# Mutating an antibody against a bacterial MarR regulator

A cysteine, with its small, polarizable sulfur side chain, lies on one helix of this site, accompanied by a second cysteine, aromatic residues and several acidic ones. The target was a bacterial transcriptional regulator of the MarR family, and the binder was an antibody Fv with a heavy chain (HC) and a light chain (LC).

Target sequence: MKSSEFKFPIDATIFLIGGKWKCSILCYLFEQPHRTGELRRAMADISQKVLTEQLRELESDGIIERTVYPEVPPRVEYKITDFGLSLEKIITAMCDWGHDNIETVTEARQRRLATTAHLFSE

Starting design: VH: EVQLVESGGGLVQPGRSLRLSCAASGFAFGLMNMHWARQVPGKGLEWVSGIEWFPPKIEYADSVKGRFAMSRDNAKNSLYLEMNSLRTEDTALYYCAKLMRDRESVDAYIMTVWGQGTTVTVSS VL: DIQMTQSPSSLSASVGDRVTITCRASQSIDSYLSWYQQKPGKAPKLLINSASRLQSGVPPWFSGSGSGTDFTLTISSLQPEDFATYYCQQYLSLPYTFGQGTKVEIK

Predicted structure:
């Protein structure tokens, strides 16, 4: 956190759900509860360690809740809280914008990749 | 609670068009895969089309490909099926359905909740 | 396309009977099979996914088994509310395909 205050309200939102993984995790959990292994299989490019860290942060921030069922081995499930559900409209709007603008964003990403590759080849 | 309400069915002549609507509530509609299925008198249940949430992908059964167009409006929580060049064999009770991913899979989806359906009758 | 064949097409049973419905796929679908219950004038209701996973709120006298090509829905003790038509459905690949249905009627 850059300071004890959020200068813009969007900074508070980004603090909670920013980064590469949290919004994607929430999309799965808006659909239904998941165990860690189920999320790991759905999100093939996240490591187990990083996934666990993201889940712990989301739990600590009150967005998801963790339930441990007494089995052998113990079964751990994550599900969205009421506070977490309040983010649903925001995440949906971000997804809709991404969908509507996917060609433009893909071209921008390709330009960045081409620029990076060009710099290293020179 | 999840609710799906289909509308827009009716009696139409072959070759005509009809637009079905599905109003959704009680879930994150914009984040869900949605499908159409139909129940054909004497033949049973038949998948018609499906739309994925992201990236956008729309699939159709061969029998309706090129004649039906599926779409969604996330602002209105609504799913649509535009049915063109209707044939007598398109006569059916049409359902919209909400899908959920099979948690043990990467990409397999289960039709979990169905609406009550809207009837389309195609006859001269 | 993957063909789904149910047996029997219909059966008559009494309350308390054990009912078994089978479903065969024309090729392996692993465990990607659902069972639906449909009562007259009502939408299909999901009972089981993944061949054997009972949905929340579905009575415990329903069970499912099988993998590959051969699947079974069992109603261990038929109740008055269980008289309905039952469908299997594969969801391994598009187009999704259904069995023709099994009507369970009161004897």
């Amino acid at each position: 956190m850059k300071s004890s205050e959020f200068k813009f309200p969007i900074d508070a939102t980004i603090f909670l759900i920013g980064g590469k993984w949290k919004c994607s995790i929430l999309c799965y959990l808006f659909e239904q509860p998941h165990r860690t292994g189920e999320l790991r299989r759905a999100m093939a490019d996240i490591s187990q360690k990083v996934l666990t860290e993201q889940l712990r942060e989301l739990e600590s921030d009150g967005i998801i809740e963790r339930t441990v069922y007494p089995e052998v081995p113990p079964r751990v499930e994550y599900k969205i809280t009421d506070f977490g559900l309040s983010l649903e409209k925001i995440i949906t709007a971000m997804c809709d914008w991404g969908h509507d603008n996917i060609e433009t964003v893909t071209e921008a990403r390709q330009r960045r990749l081409a620029t990076t590759a060009h710099l290293f080849s020179e | 609670e999840v609710q799906l309400v289909e509308s827009g069915g009716g009696l139409v002549q072959p070759g005509r068009s009809l637009r079905l609507s599905c109003a959704a509530s009680g879930f994150a509609f914009g984040l869900m895969n949605m499908h159409w299925a139909r129940q054909v008198p004497g033949k049973g249940l038949e998948w018609v089309s499906g739309i994925e949430w992201f990236p956008p992908k729309i699939e159709y059964a061969d029998s309706v490909k090129g004649r039906f167009a599926m779409s969604r409006d996330n602002a209105k929580n609504s799913l649509y099926l535009e049915m063109n060049s209707l044939r007598t064999e398109d006569t059916a009770l049409y359902y919209c359905a909400k899908l959920m991913r099979d948690r043990e899979s990467v990409d397999a989806y289960i039709m979990t909740v169905w609406g009550q359906g809207t009837t389309v009758t195609v006859s001269s | 396309d993957i063909q789904m064949t149910q047996s029997p097409s219909s059966l008559s049973a009494s309350v308390g009977d054990r009912v078994t419905i089978t479903c065969r796929a024309s090729q392996s679908i692993d465990s990607y099979l659902s069972w639906y219950q449909q009562k007259p004038g009502k939408a299909p209701k999901l009972l089981i996914n993944s061949a054997s996973r009972l949905q929340s709120g579905v009575p415990p006298w329903f069970s499912g088994s099988g993998s590959g090509t051969d699947f079974t829905l069992t109603i261990s003790s038929l109740q008055p509310e269980d008289f309905a038509t039952y469908y299997c459905q594969q969801y391994l690949s598009l187009p999704y395909t259904f069995g023709q249905g099994t009507k369970v009627e009161i004897k």

Every structure and outcome here is a structural model's prediction, unverified by experiment. Numbering is sequential along each chain. Antibody residues are marked HC, and unmarked residues belong to the target. Each trial was compared with the baseline, the best design up to that point.

## Trial 1: HC leucine 31 to isoleucine, arginine 101 to valine, arginine 103 to lysine

HC Leu31, in CDR-H1, packed against Cys27, Phe30 and Cys95. In CDR-H3, HC Arg101 touched Tyr28 and hydrogen-bonded to Glu31, Gln32 and His34, while HC Arg103 formed salt bridges with Glu38 and Glu77.

The variant behaved as a severely compromised binder in the model, with no reliable pose. Valine cannot reproduce arginine's reach or side-chain hydrogen bonding, although any of the mutations could have contributed.

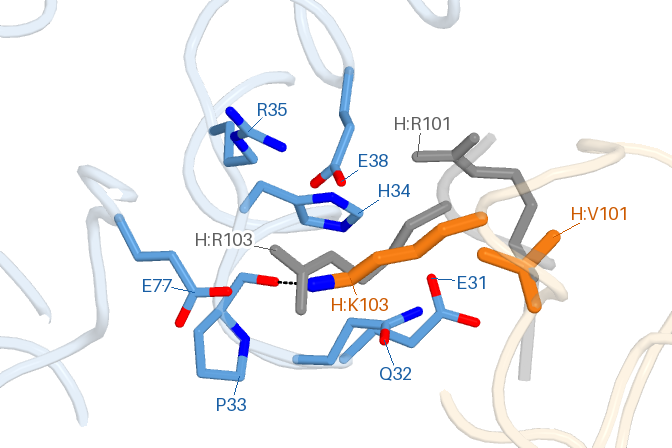
HC arginine 103 to lysine and arginine 101 to valine, with old side chains gray, new ones orange, and target residues including His34, Glu38 and Glu77 blue. The close-ups each come from a single predicted structure, whose polar contacts are dashed; the text counts only contacts that most of the models share.

## Trial 2: HC leucine 99 to lysine, methionine 100 to leucine, arginine 101 to glutamine

Within CDR-H3, HC Leu99 grazed Glu31, HC Met100 packed against Glu31 and Gln32, and HC Arg101 reached His34.

Checked in silico, the variant looked like a downgrade and could not be placed confidently. Glutamine is polar, but perhaps too short to stand in for arginine.

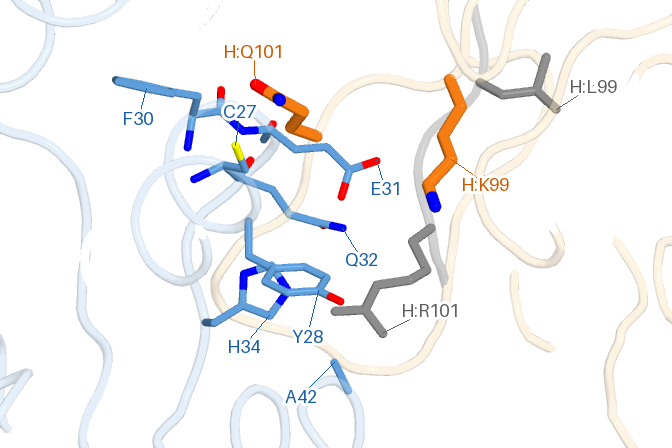
HC arginine 101 to glutamine and leucine 99 to lysine, overlaid on the earlier pose near Glu31, Gln32 and His34.

## Trial 3: HC arginine 101 to glutamate, valine 106 to isoleucine, tyrosine 109 to valine

HC Arg101 lay along Glu31, Gln32 and His34. Further along CDR-H3, HC Val106 brushed Arg41 and HC Tyr109 brushed Glu31.

The prediction was that this variant bound far worse, and its pose was uncertain. A new negative charge near Glu31 may have been repelled.

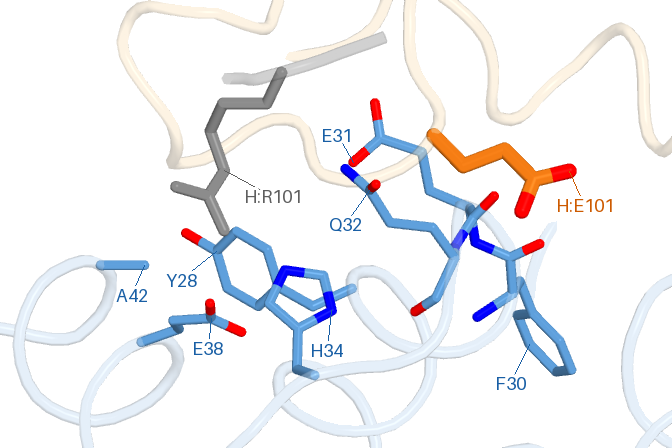
HC arginine 101 to glutamate, overlaid on the earlier pose near Tyr28, Glu31 and His34.

## Trial 4: HC leucine 31 to phenylalanine

HC Leu31 rested on the hydrophobic patch formed by Cys27, Phe30 and Cys95.

By the model's reckoning, the variant was a stronger binder, and it became the baseline. The ring kept those contacts and extended to Glu88, Ile91 and Thr92, probably filling space that leucine left empty. Hydrogen bonds also appeared from HC Gly30 to Glu88 and HC Tyr109 to Glu31, while framework HC Asn74 exchanged Asp96 for Lys89.

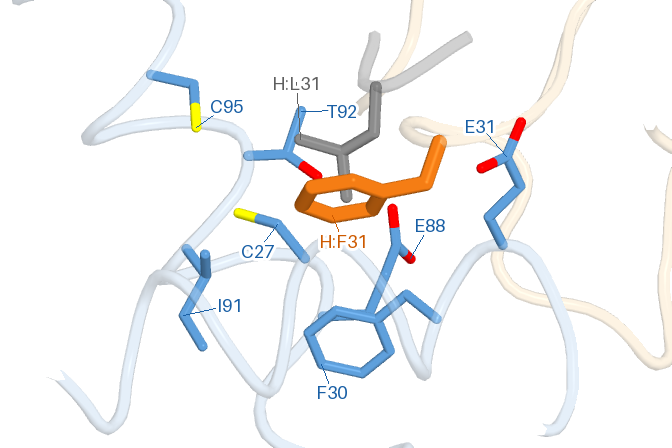
HC leucine 31 to phenylalanine among Cys27, Phe30, Ile91, Thr92 and Cys95.

## Trial 5: HC alanine 28 to glycine, arginine 101 to valine, tyrosine 109 to leucine

HC Ala28, in CDR-H1, packed against Phe30 and Glu88. The HC Arg101 backbone hydrogen-bonded to Gln32, and HC Tyr109 to Glu31.

In simulations, the variant was predicted to bind much less favorably, with no dependable pose. Losing a methyl group, a charge and a hydroxyl together plausibly weakened both loops' hold.

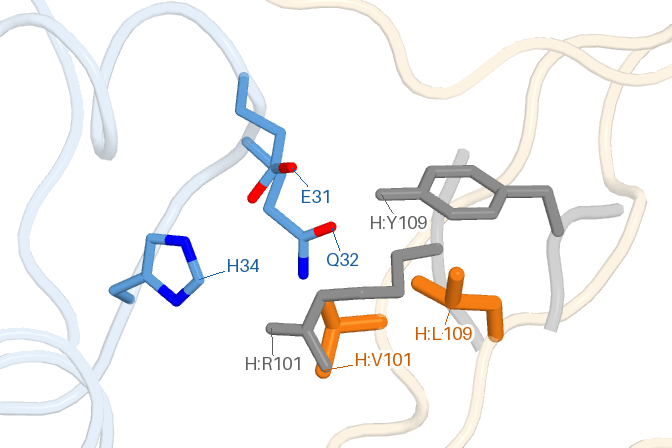
HC arginine 101 to valine and tyrosine 109 to leucine near Glu31, Gln32 and His34.

## Trial 6: HC phenylalanine 31 to leucine, proline 56 to arginine, arginine 103 to proline

HC Phe31 covered the hydrophobic patch, HC Pro56 in CDR-H2 touched His99, and HC Arg103 paired with Glu38 and Glu77.

The predicted binding outlook was negative, and the pose shifted. HC Arg56 gained a salt bridge to Asp96, but HC Leu31 covered less of the patch, and HC Pro103 merely packed against Gln32 and Glu38. The losses apparently outweighed the gain.

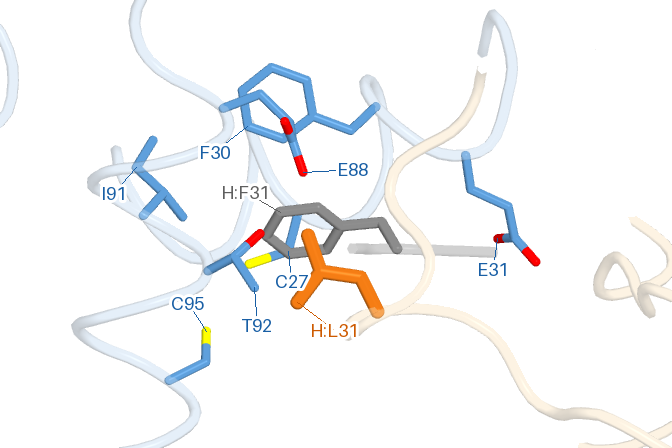
HC phenylalanine 31 to leucine near Cys27, Phe30, Ile91 and Cys95.

## Trial 7: HC proline 55 to phenylalanine, proline 56 to arginine, valine 106 to asparagine

HC Pro56 packed against His99, whereas HC Pro55 and HC Val106 had no lasting contact with the target.

The variant behaved as an improved binder in the model, and all three mutations entered the baseline. HC Arg56 kept the His99 contact and formed salt bridges with Asp96 and Asp100, while the other new residues stayed clear of the target. Charge pairing may have helped, but so might freeing the loop from consecutive prolines.

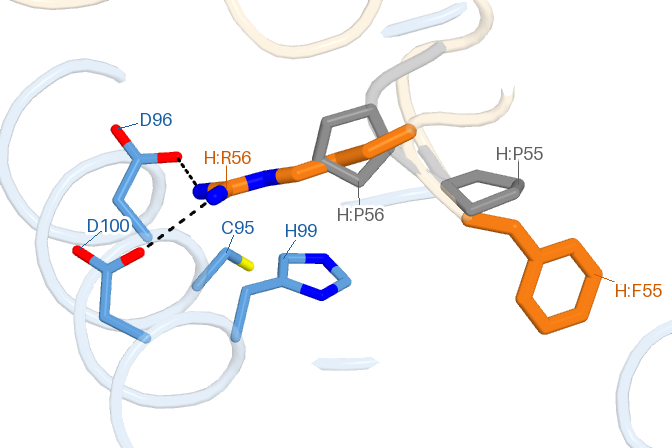
HC proline 56 to arginine and proline 55 to phenylalanine near Asp96, His99 and Asp100.

## Trial 8: HC glycine 30 to glutamate, phenylalanine 54 to leucine, arginine 101 to glutamate

HC Gly30 skimmed Glu88 and Thr92, the HC Phe54 backbone hydrogen-bonded to His99, and HC Arg101 bonded to Gln32 and His34.

The computed result was a large downgrade, without a credible pose. The added carboxylates may have been poorly suited to positions near Glu88 and Glu31.

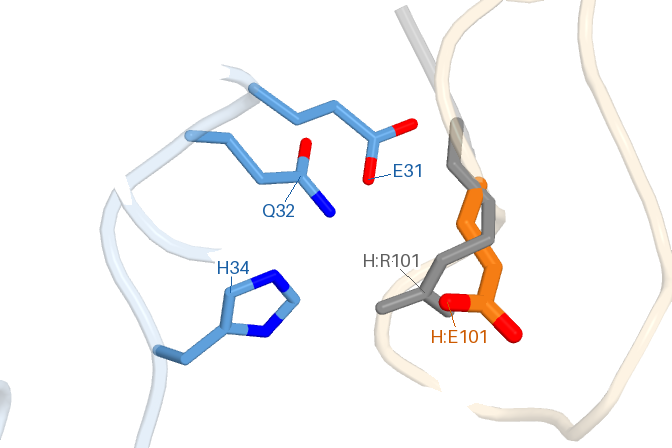
HC arginine 101 to glutamate near Glu31, Gln32 and His34.

## Trial 9: HC tryptophan 53 to tyrosine, arginine 56 to glutamate, arginine 103 to tyrosine

HC Trp53, in CDR-H2, packed against Cys27. HC Arg56 paired with Asp96 and Asp100, and HC Arg103 with Glu38 and Glu77.

This variant was expected to bind far worse, and no trustworthy pose emerged. Neither replacement for arginine could form those salt bridges, and HC Glu56 probably added repulsion.

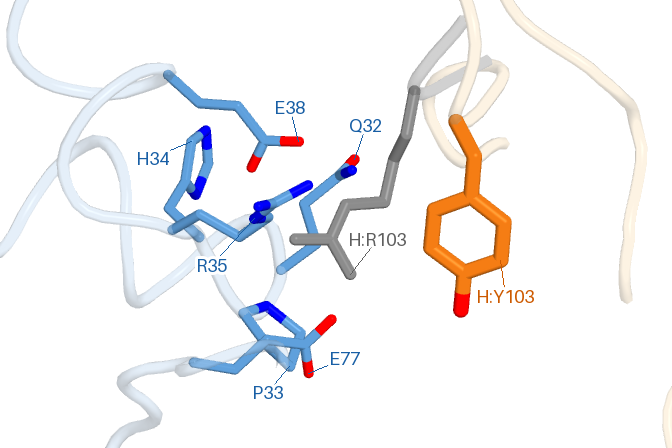
HC arginine 103 to tyrosine near Pro33, Glu38 and Glu77.

## Trial 10: HC methionine 100 to valine

HC Met100 packed against Gln32.

The model rated the variant about as good a binder as the baseline, which was retained. Valine touched both Glu31 and Gln32, and the HC Arg101 backbone gained a hydrogen bond to Glu31 as HC Tyr109 lost its own. Methionine's length therefore seemed unnecessary here.

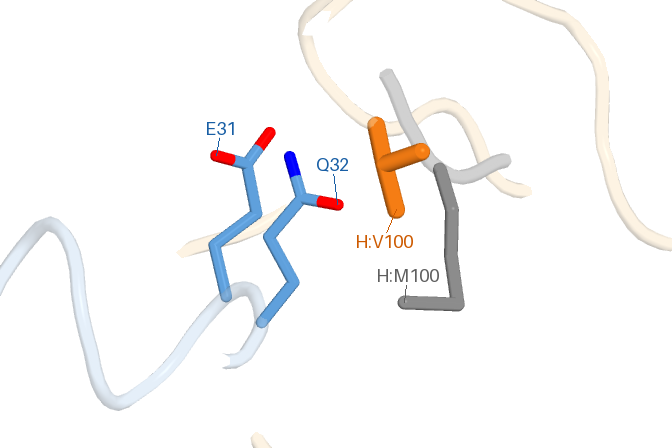
HC methionine 100 to valine beside Glu31 and Gln32.

## Trial 11: HC phenylalanine 31 to proline, phenylalanine 54 to tyrosine, tyrosine 109 to phenylalanine

HC Phe31 filled the hydrophobic patch, the HC Phe54 backbone bonded to His99, and HC Tyr109 bonded to Glu31.

The variant was predicted to bind less favorably than the baseline. HC Pro31 reached only Phe30, Glu31 and Glu88, and HC Phe109 lost the hydrogen bond. HC Tyr54 packed against both cysteines and HC Arg101 gained a salt bridge to Glu31, apparently without making up the difference.

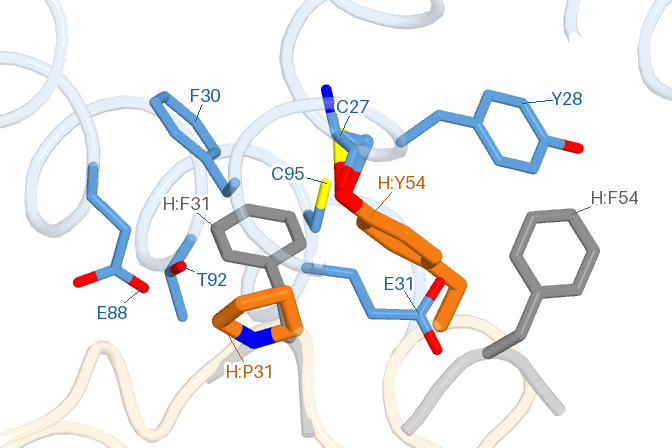
HC phenylalanine 31 to proline and phenylalanine 54 to tyrosine near Cys27, Phe30 and Cys95.

## Trial 12: HC arginine 56 to glycine, arginine 103 to histidine, tyrosine 109 to arginine

HC Arg56 paired with Asp96 and Asp100, HC Arg103 with Glu38 and Glu77, and HC Tyr109 hydrogen-bonded to Glu31.

The computed outlook was strongly negative, and the pose was unresolved. Histidine is short and mostly uncharged, so it may have served Glu38 poorly, but its effect was not isolated.

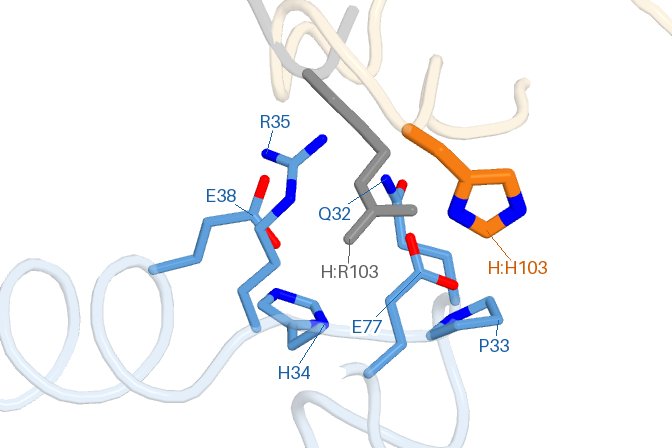
HC arginine 103 to histidine, overlaid on the earlier pose near Pro33, Glu38 and Glu77.

## Trial 13: HC phenylalanine 31 to leucine, arginine 56 to proline, arginine 103 to proline

HC Phe31 spanned the patch from Cys27 to Thr92, while HC Arg56 and HC Arg103 engaged the acidic pairs at Asp96 and Glu38.

The variant behaved as a badly compromised binder in the model, lacking a convincing pose. Reduced packing and the loss of both charges probably compounded one another.

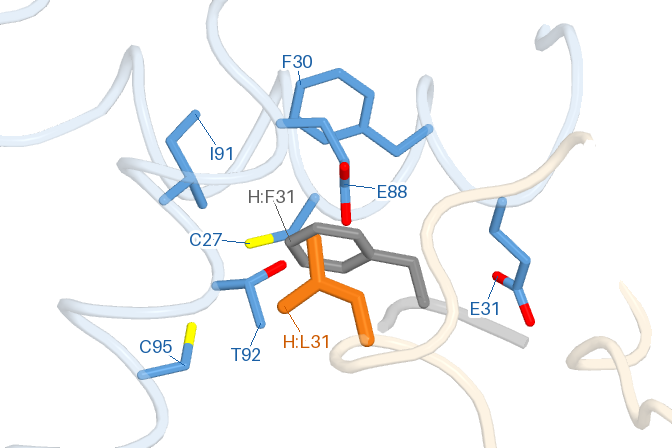
HC phenylalanine 31 to leucine near Phe30, Ile91, Thr92 and Cys95.

## Trial 14: HC phenylalanine 31 to leucine, phenylalanine 54 to tyrosine, phenylalanine 55 to proline

HC Phe31 occupied the patch, the HC Phe54 backbone bonded to His99, and HC Phe55 made no persistent contact.

Checked in silico, the variant looked like a downgrade. HC Leu31 no longer reached Glu88, Ile91 or Thr92, HC Tyr54 packed against His99 without the hydrogen bond, and HC Pro55 stayed off the target. The result was consistent with trial 4's preference for phenylalanine, although the other mutations may have contributed.

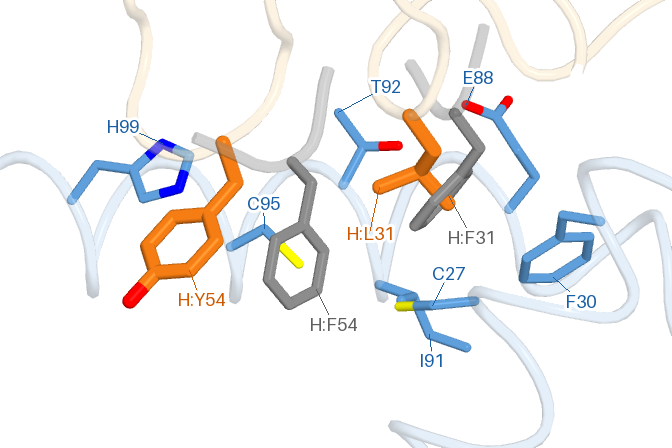
HC phenylalanine 31 to leucine and phenylalanine 54 to tyrosine near Phe30, Cys95 and His99.

## Trial 15: HC glycine 30 to glutamine, arginine 56 to lysine, arginine 101 to phenylalanine

HC Gly30 lay lightly against Glu88 and Thr92, HC Arg56 paired with Asp96 and Asp100, and HC Arg101 bonded to Gln32 and His34.

Binding was predicted to be much worse, and the variant could not be positioned reliably. Lysine preserved the charge at HC position 56, making the lost arginine at HC position 101 or crowding by HC Gln30 likelier explanations.

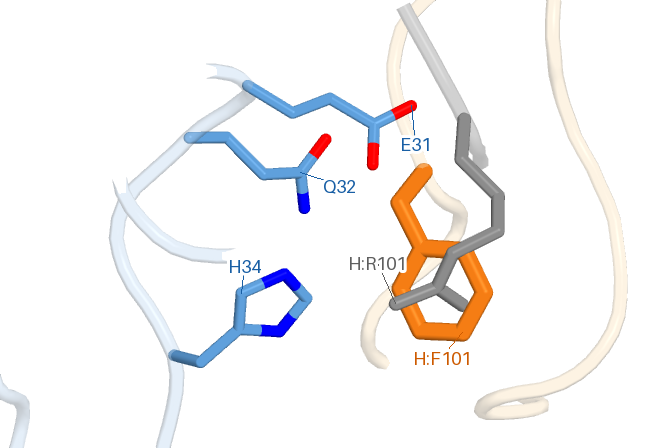
HC arginine 101 to phenylalanine near Glu31, Gln32 and His34.

## Trial 16: HC phenylalanine 54 to threonine, arginine 56 to glycine, arginine 103 to lysine

The HC Phe54 backbone bonded to His99, and HC Arg56 paired with Asp96 and Asp100. HC Arg103 engaged the Pro33 backbone, Glu38 and Glu77, but lay near the like-charged Arg35 and Arg75.

By the model's reckoning, this was a stronger binder, and it became the baseline. HC Thr54 and HC Gly56 only grazed His99, but HC Phe55 now packed against His99 and Ile102, its backbone hydrogen-bonding to His99. HC Lys103 kept Pro33 and Glu38, gave up Glu77, and escaped the target's arginines.

Smaller neighbors may have let HC Phe55 settle, and lysine may have eased repulsion. HC Gly56 and HC Lys103 had each appeared in a much poorer variant, so their value presumably depended on the accompanying mutations.

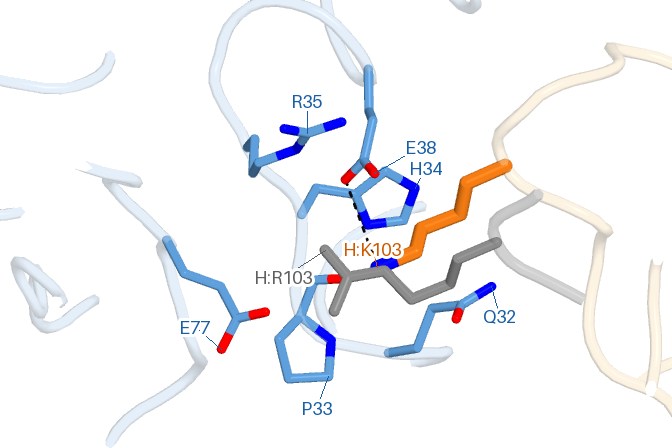
HC arginine 103 to lysine near Pro33, Arg35, Glu38 and Glu77.

## Trial 17: HC glycine 30 to alanine, phenylalanine 31 to tyrosine, glycine 56 to alanine

HC Gly30 brushed Glu88 and Thr92, and HC Gly56 brushed His99. HC Phe31 packed against Cys27, Phe30, Glu88, Ile91 and Thr92.

From simulations of the complex, the variant was expected to bind far less favorably. HC Tyr31 hydrogen-bonded to Thr92 but lost Ile91, HC Ala30 packed against Thr92, and HC Ala56 still only brushed His99. Elsewhere, HC Ala28 lost Glu88 and HC Asn77 lost Lys89. These modest changes did not explain so large a drop, though burying a hydroxyl or restricting the glycine positions may have been costly.

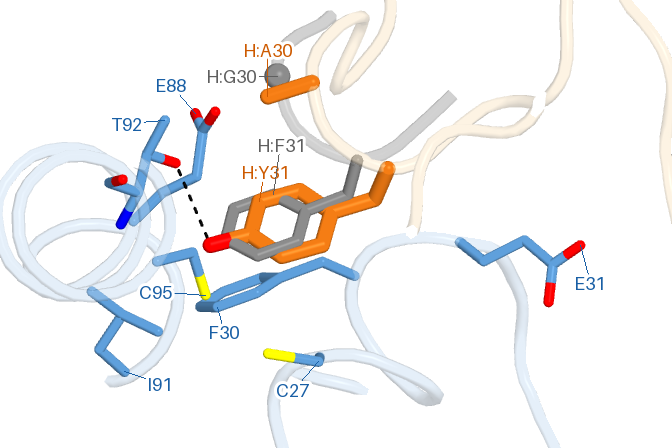
HC phenylalanine 31 to tyrosine and glycine 30 to alanine near Glu88, Ile91 and Thr92.

## The final design

The best design came from trial 16 and carried HC Phe31, Thr54, Phe55, Gly56, Lys103 and Asn106, with the LC unchanged. It was predicted to bind far better than the start, with moderate confidence in the modelled interface.

Final sequence: VH: EVQLVESGGGLVQPGRSLRLSCAASGFAFGFMNMHWARQVPGKGLEWVSGIEWTFGKIEYADSVKGRFAMSRDNAKNSLYLEMNSLRTEDTALYYCAKLMRDKESNDAYIMTVWGQGTTVTVSS VL: DIQMTQSPSSLSASVGDRVTITCRASQSIDSYLSWYQQKPGKAPKLLINSASRLQSGVPPWFSGSGSGTDFTLTISSLQPEDFATYYCQQYLSLPYTFGQGTKVEIK

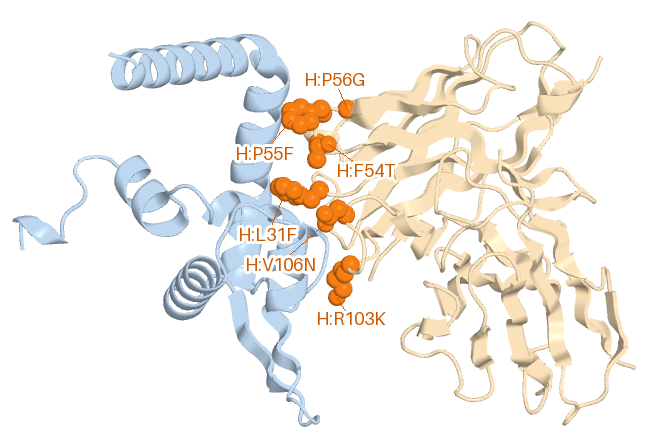
The final complex, with the target pale blue, the binder pale orange, and side chains that differ from the start as orange spheres.

## What the target favored

The predictions favored a nonpolar aromatic ring at HC position 31, against Cys27, Phe30, Ile91 and Thr92. This was the only improvement traced to a single mutation. HC Ala28 and HC Trp53 packed on the same patch.

In CDR-H3, they favored arginine at HC position 101, along Tyr28, Glu31, Gln32 and His34, and arginine or lysine at HC position 103, facing Glu38. Every variant lacking either positive charge fared worse, although each carried other mutations too. HC position 100 accepted methionine or valine.

In CDR-H2, the model supported either HC Arg56 paired with Asp96 and Asp100 or, in the best design, HC Phe55 against His99 and Ile102 with small neighbors.

The predictions argued against leucine at HC position 31. More tentatively, they argued against proline or tyrosine there, against enlarging HC Gly30, and against placing glutamate near this site's acidic residues.